User: What is the target, and where does the binder sit?

Reply: It is a bacterial protein containing a pyruvate/ketoisovalerate oxidoreductase catalytic domain. The site spans strands, helices and loops, mixing hydrophobic patches with several arginines.

User: Here are the starting sequences.

Target: MPVTNVLLAGVGGQGVVLASELLALAAIAAGHDAKQGEFHGVAQRGGSVFSHVRFGDRVFSPTTRQGEVHFLLALEKLEALRYAHFVRAGGDILVNDHEIEPIRTMDERPYPKDAVAFLKNKGFAVKVLKATELAVELGNHRAANAVMLGALAEQLEIPGAVWVNVLNSRIPERLLELNRKAFEIGRKKGH

Minibinder, 63 residues: GYYYPGYNEELTKEYIKSVLEAIKETNPEVYKKLKKKYKKYIKKPDEVLDEFNDEVFYEWLKQ

Predicted structure:
């Protein structure tokens, strides 16, 4: 099996690292080799956080080269722009329709204000979800990462039973119902 | 197997190096500028990561 390269990105507090861990564990449980890299600067909260997850028959490094990412999963719109240069030509971008005021304004230089339109014009296959709104409707905005992970899961060939088992193993019992519902909504929206 | 080192300063340095090498292949002038500006990444990669990523993004926007 060729290696699948996923980049997950967001703002601190959105659960990027947990979503990355769930993805890597699901790939392992499905019989793949998997590696994960976690990255963030020195900003405490509200800074950019990203993770590379790679899985397949044999993975040699936790980081994906520029232009070789198959799927970018972005929990915030500016973070989708920030890391889109990693995505292969015509690659897939799944973006949460959510904006968080950045603690850094990119040195106040201009950037595209309509991130989705810009990324589509670059030739990426962009799918937009209102994952934060859906998570709020379920009872907790923090489940937006599970919604987005579900949408990504629909694009992957990892069996649904594997995802259920991974969620059960890592999500605290009191939060399981919420996160399973969020994940399943995400799968439907990612279809 | 599964490999996840967690937050890792050495992995962050390797990330920045990898991005610079990719830029060197396609745009040597941008490579020279970014390598010089962010050479601190060798010892303190976490301190430059956010600004480095912003600069790479802005250079990509010019394309």

How should I read the results?

Reply: All structures and binding effects are computed, not measured. Each candidate is compared with the parent sequence, the best design so far. Replacements are always in the binder.

User: What does Glu51→Asn/Val56→Ala do?

Reply: The pair is computed to be unfavorable. In helix 3, Asn51 gains a hydrogen bond to target Arg104, but Ala56 loses valine's contact with target His85. The lost packing may outweigh the new bond.

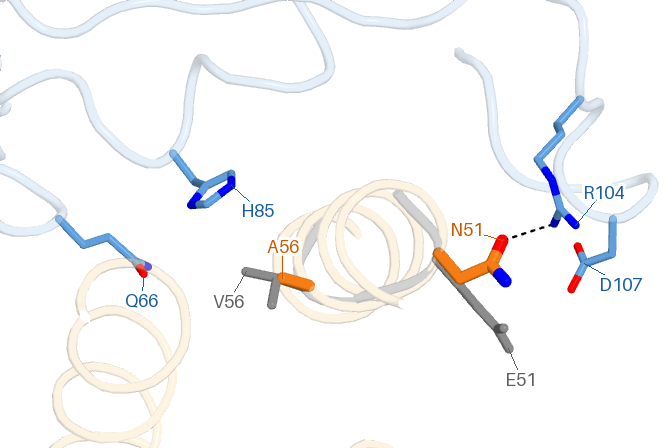
Glu51→Asn/Val56→Ala near target His85 and Arg104, with old side chains gray, new ones orange and target residues blue. The close-ups each come from a single predicted structure, whose polar contacts are dashed; the text follows the consensus of the predictions, so the two can differ.

User: And Ala22→Met/Trp60→Phe?

Reply: This candidate is predicted to bind much more weakly. Met22 keeps alanine's contact with target Gln66. Trp60 lies against target Ala84, His85, Phe118, Lys122 and Phe124; phenylalanine misses Phe124, so the smaller ring may underfill this patch.

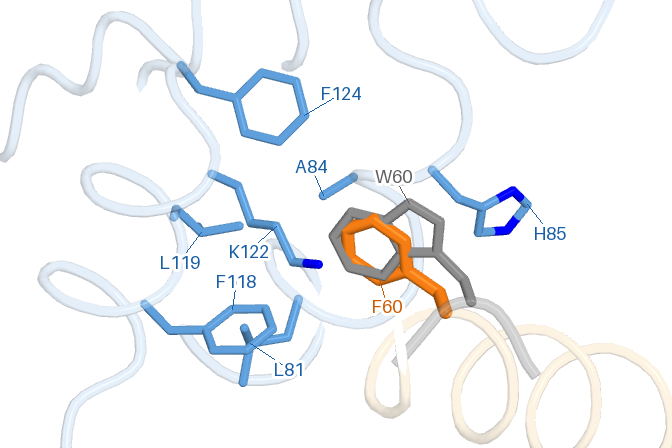
Trp60→Phe with target His85, Phe118, Lys122 and Phe124.

User: How about Tyr3→Phe/Asn53→Val?

Reply: Together they are computed to be unfavorable. Phe3 preserves the backbone hydrogen bonds to target Ala34 and Gln36. Val53 trades a hydrogen bond to target Tyr83 for packing against Tyr83 and Arg82. Neither replacement can be singled out.

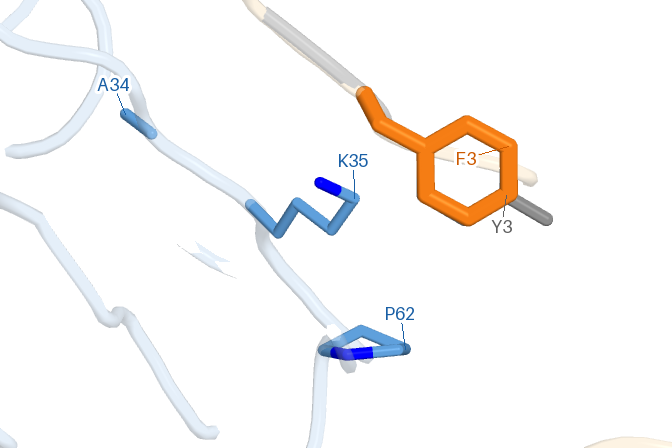
Tyr3→Phe with target Ala34, Lys35 and Pro62.

User: What about Asp46→Gln/Glu47→Gln?

Reply: Predicted binding is essentially unchanged. Asp46 only grazes the target loop from His40 to Val42, whereas Gln46 packs against it and forms hydrogen bonds. Position 47 stays peripheral. The extra contacts bring no net gain.

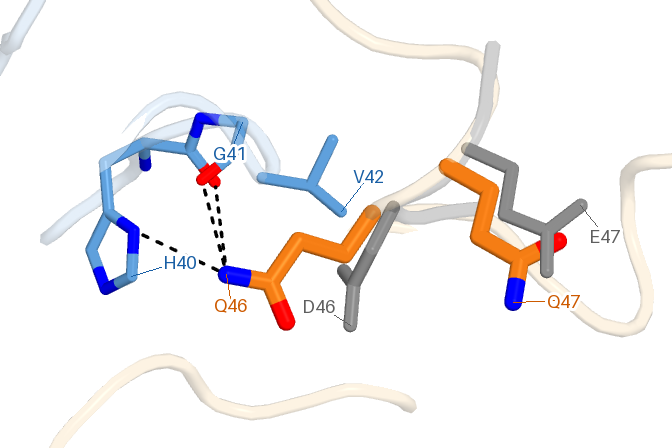
Asp46→Gln/Glu47→Gln beside target His40, Gly41 and Val42.

User: Glu55→Ser/Leu61→Asp?

Reply: The pair is computed to be strongly unfavorable, with no reliable binding pose. Serine cannot reproduce Glu55's salt bridge to target Arg109, and aspartate puts charge where Leu61 meets target Pro112 and Phe118. Either could be responsible.

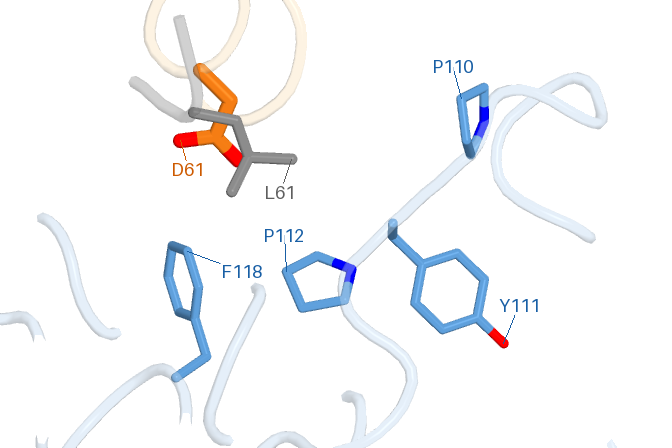
Leu61→Asp, overlaid on the parent's pose, near target Pro112 and Phe118.

User: What happens with Leu49→Glu/Asn53→Ile?

Reply: The candidate is predicted to bind far more weakly, and its placement is uncertain. Leu49 normally rests against target Phe39, His40 and Phe50, where a carboxylate is probably costly to bury. Isoleucine also cannot make Asn53's hydrogen bond.

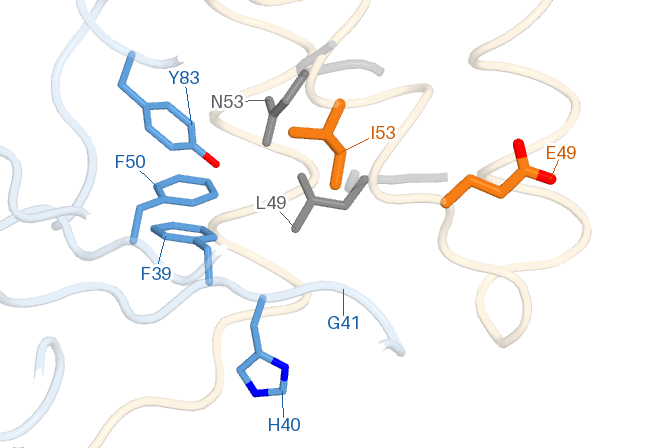
Leu49→Glu/Asn53→Ile, overlaid on the parent's pose, near target Phe39, Phe50 and Tyr83.

User: And Leu11→Ile/Glu55→Arg?

Reply: That is computed to be unfavorable. Ile11, in helix 1, still touches target Phe39 and Pro62. Arg55 contacts target Met106 instead of forming the salt bridge to Arg109, making the charge reversal a plausible cause.

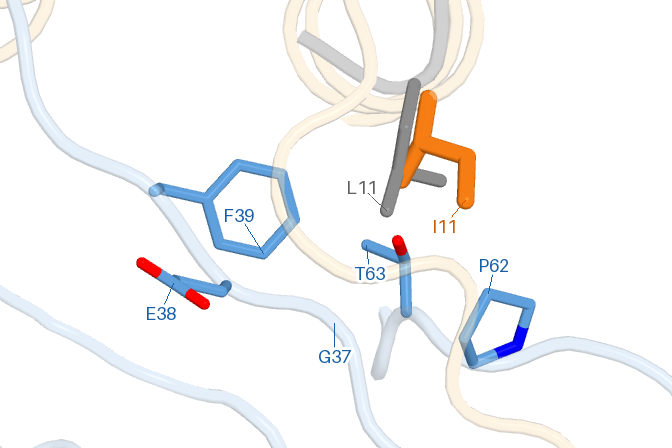
Leu11→Ile with target Phe39 and Pro62.

User: How does Tyr15→Phe/Asp46→Tyr fare?

Reply: It is predicted to bind more tightly and becomes the parent sequence. Phe15 keeps tyrosine's contacts with target Phe39, Phe50 and Phe86, perhaps suiting this hydrophobic patch better without the hydroxyl. Tyr46 remains peripheral. Elsewhere, binder Tyr7 gains hydrogen bonds to the backbone of target His40 and Gly41, while Asn53 loses its bond to target Tyr83. The credit cannot be divided between the replacements.

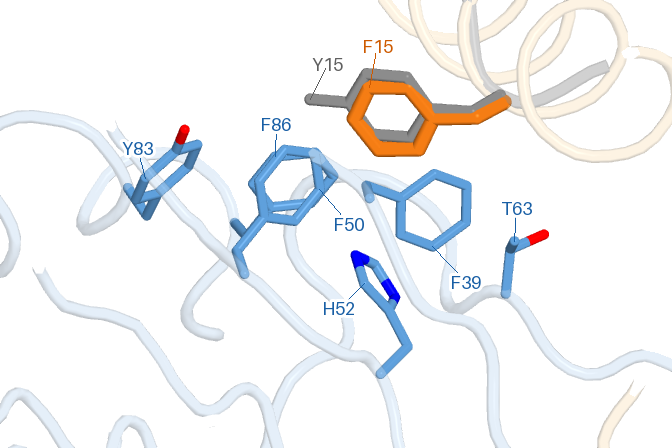
Tyr15→Phe among target Phe39, Phe50 and Phe86.

User: What about Tyr2→Trp/Tyr3→Phe?

Reply: Weaker binding is predicted. Trp2 still meets target Ala24, Leu25 and Ile28, but Phe3 leaves target Lys35 and Pro62 for Glu21 and Gln36. Gly1 and Phe3 lose their backbone hydrogen bonds. Since Phe3 kept its bonds earlier, the bulky tryptophan may be shifting this segment.

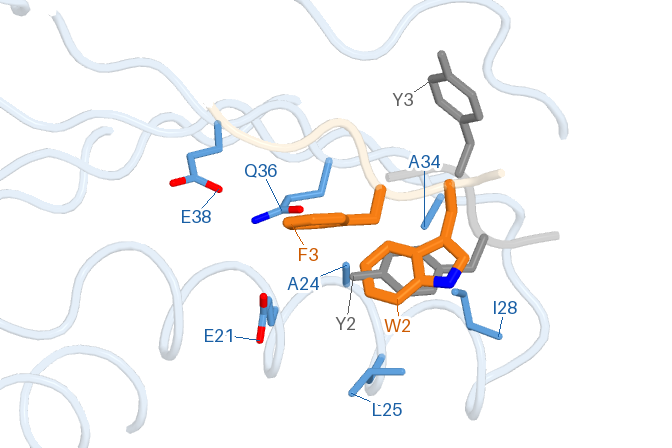
Tyr2→Trp/Tyr3→Phe with target Glu21, Leu25, Ile28 and Gln36.

User: Leu11→Ser/Asp50→Asn?

Reply: The computed effect is neutral. Ser11 gives up most of leucine's packing on target Phe39 and Pro62, and Asn50 loses a salt bridge to target Arg104. Those contacts may be dispensable.

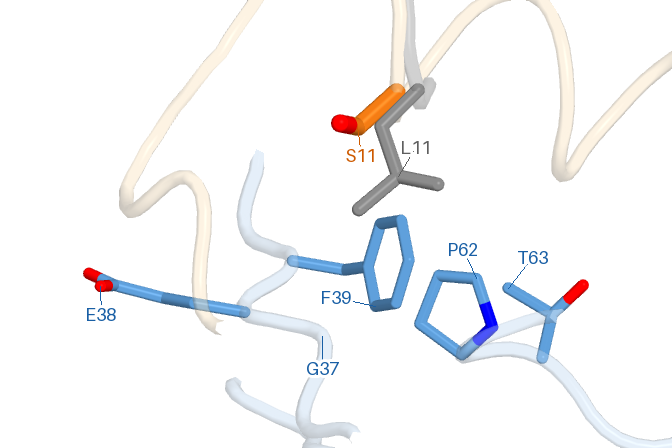
Leu11→Ser near target Phe39 and Pro62.

User: And Phe15→Lys/Ala22→Lys?

Reply: These are computed to be highly unfavorable, leaving no trustworthy pose. Lys15 would bring charge into the target's phenylalanine cluster, and Lys22 would lie near target Arg65. Both burial of charge and repulsion are plausible.

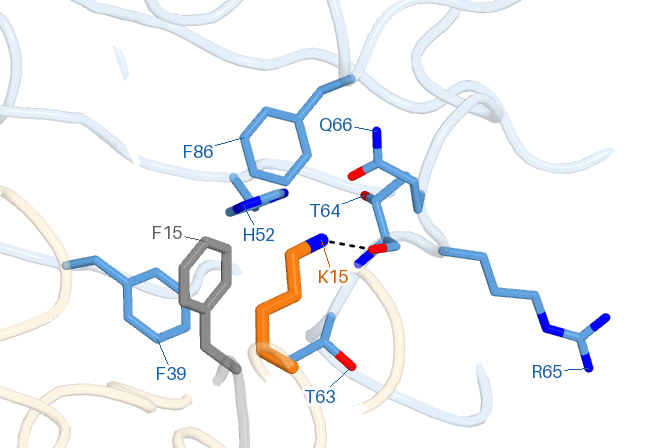
Phe15→Lys with target Phe39, Thr63 and Phe86.

User: What does Tyr7→Ile do?

Reply: This candidate is predicted to bind more weakly. Isoleucine packs against target Glu38 and His40 but loses the hydrogen bonds to the backbone of His40 and Gly41. That loop apparently favors a side chain with a polar tip.

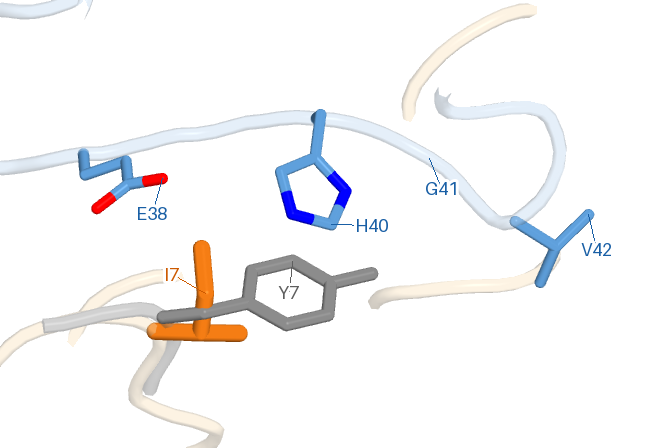
Tyr7→Ile beside target Glu38, His40 and Gly41.

User: How about Phe15→Leu?

Reply: The replacement is computed to be favorable and joins Tyr46 in the parent sequence. Leucine retains all three target phenylalanine contacts and adds Thr63. Binder Leu11 also reaches Thr63, Ala22 packs against target Gln66, and Asn53 regains its hydrogen bond. A smaller hydrophobic side chain may let helix 1 settle closer.

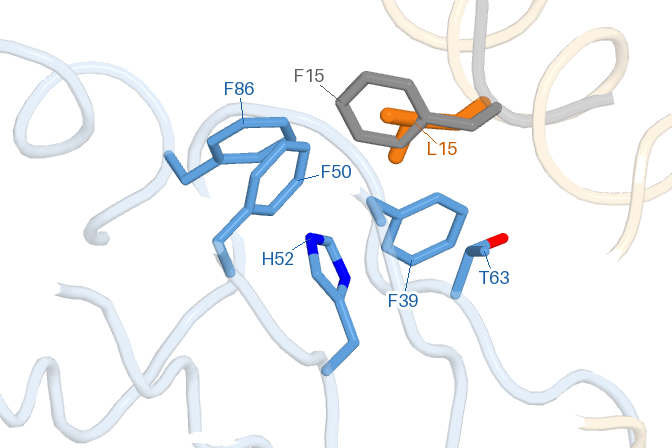
Phe15→Leu among target Phe39, Phe50, Thr63 and Phe86.

User: Thr12→Val?

Reply: It is computed to be unfavorable. Both side chains only brush target Phe39, and binder Leu11 even gains a contact with target Gly37. The contacts do not explain the result.

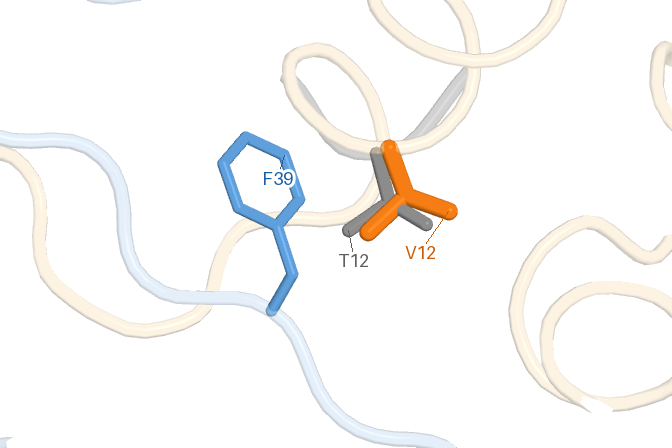
Thr12→Val near target Phe39.

User: What happens with Gly6→Asp/Ser18→Gly?

Reply: Much weaker binding is predicted. Neither position has much direct contact, yet binder Gly1 loses its hydrogen bonds to target Asp33 and Ala34, and Tyr2 leaves target Ala24. Asp6 may strain the loop or repel target Glu38, while Gly18 may loosen helix 1.

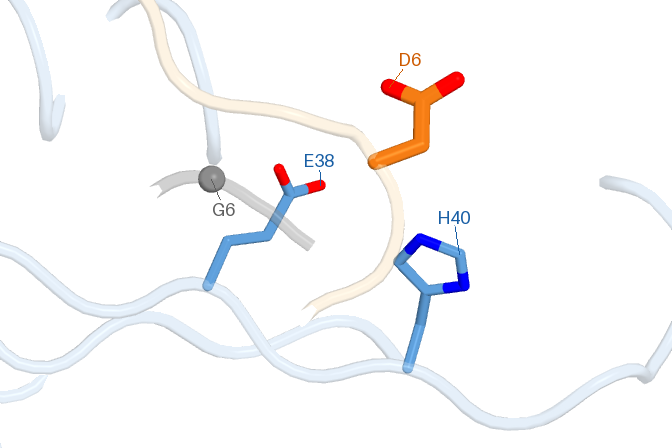
Gly6→Asp near target Glu38 and His40, with the parent binder overlaid on the new pose.

User: And Phe57→Trp?

Reply: Tryptophan is computed to be strongly unfavorable. It keeps phenylalanine's contacts with target Leu81, Arg82 and Tyr111, adding Leu78, Met106 and a hydrogen bond to Leu81's backbone. However, binder Asn53, Leu61 and Gln63 each lose a contact, suggesting that the larger ring displaces helix 3.

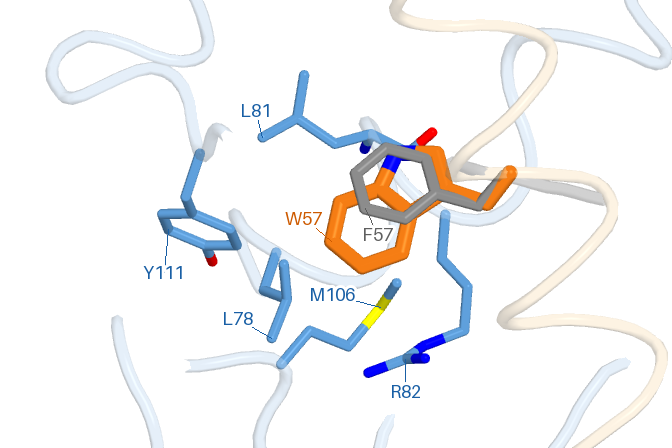
Phe57→Trp among target Leu78, Leu81, Arg82, Met106 and Tyr111.

User: What about Leu61→Ile?

Reply: Predicted binding stays about the same, so leucine remains. Isoleucine keeps target Phe118 but loses Tyr111 and Pro112, suggesting some latitude in hydrophobic shape here.

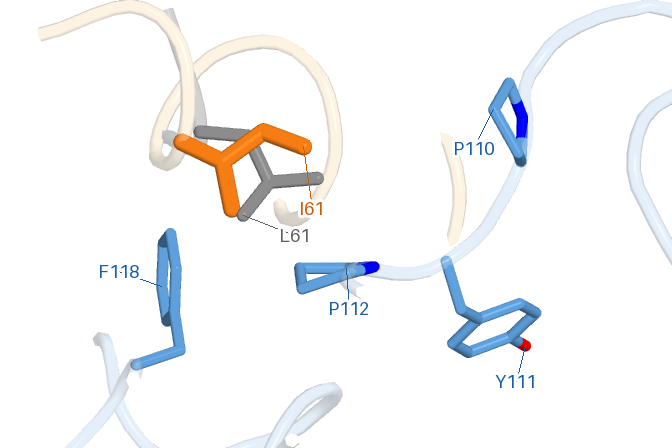
Leu61→Ile with target Tyr111, Pro112 and Phe118.

User: Which design comes out best overall?

Reply: The one carrying Tyr15→Leu/Asp46→Tyr. It is predicted to bind much more tightly than the starting design, with a confidently modelled interface.

Its sequence: GYYYPGYNEELTKELIKSVLEAIKETNPEVYKKLKKKYKKYIKKPYEVLDEFNDEVFYEWLKQ

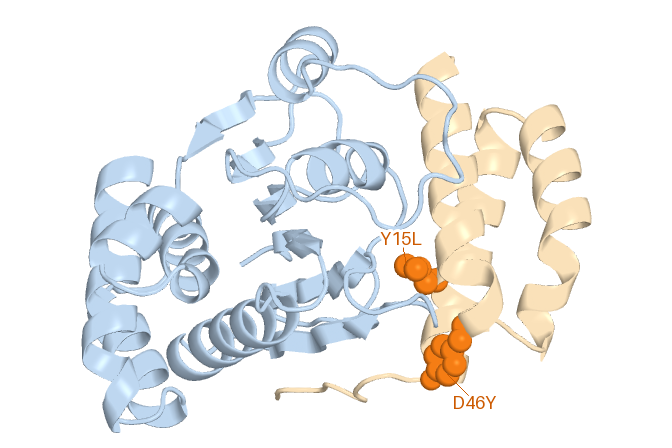
The final complex, with the target pale blue, the binder pale orange and side chains differing from the start as orange spheres.

User: So what does this target want from a binder?

Reply: The predictions favor well-fitted hydrophobic side chains. Binder position 15 does best with leucine against target Phe39, Phe50 and Phe86, with Leu49 also covering Phe39. Along helix 3, Phe57 fits against target Leu81 and Tyr111, Trp60 spans target His85 to Phe124, and leucine or isoleucine at 61 covers target Phe118.

Around these, the predictions favor an N-terminal segment paired with the target strand at Ala34 and Gln36, Tyr7 hydrogen bonding to the target's His40 loop, and acidic residues at binder positions 54 and 55 facing target arginines.

They argue against charge at 15, 49 or 61, a smaller ring at 60 and extra bulk at 2, though that evidence comes from paired replacements. Tryptophan at 57 is disfavored on its own: added contacts can come at the expense of the surrounding fit.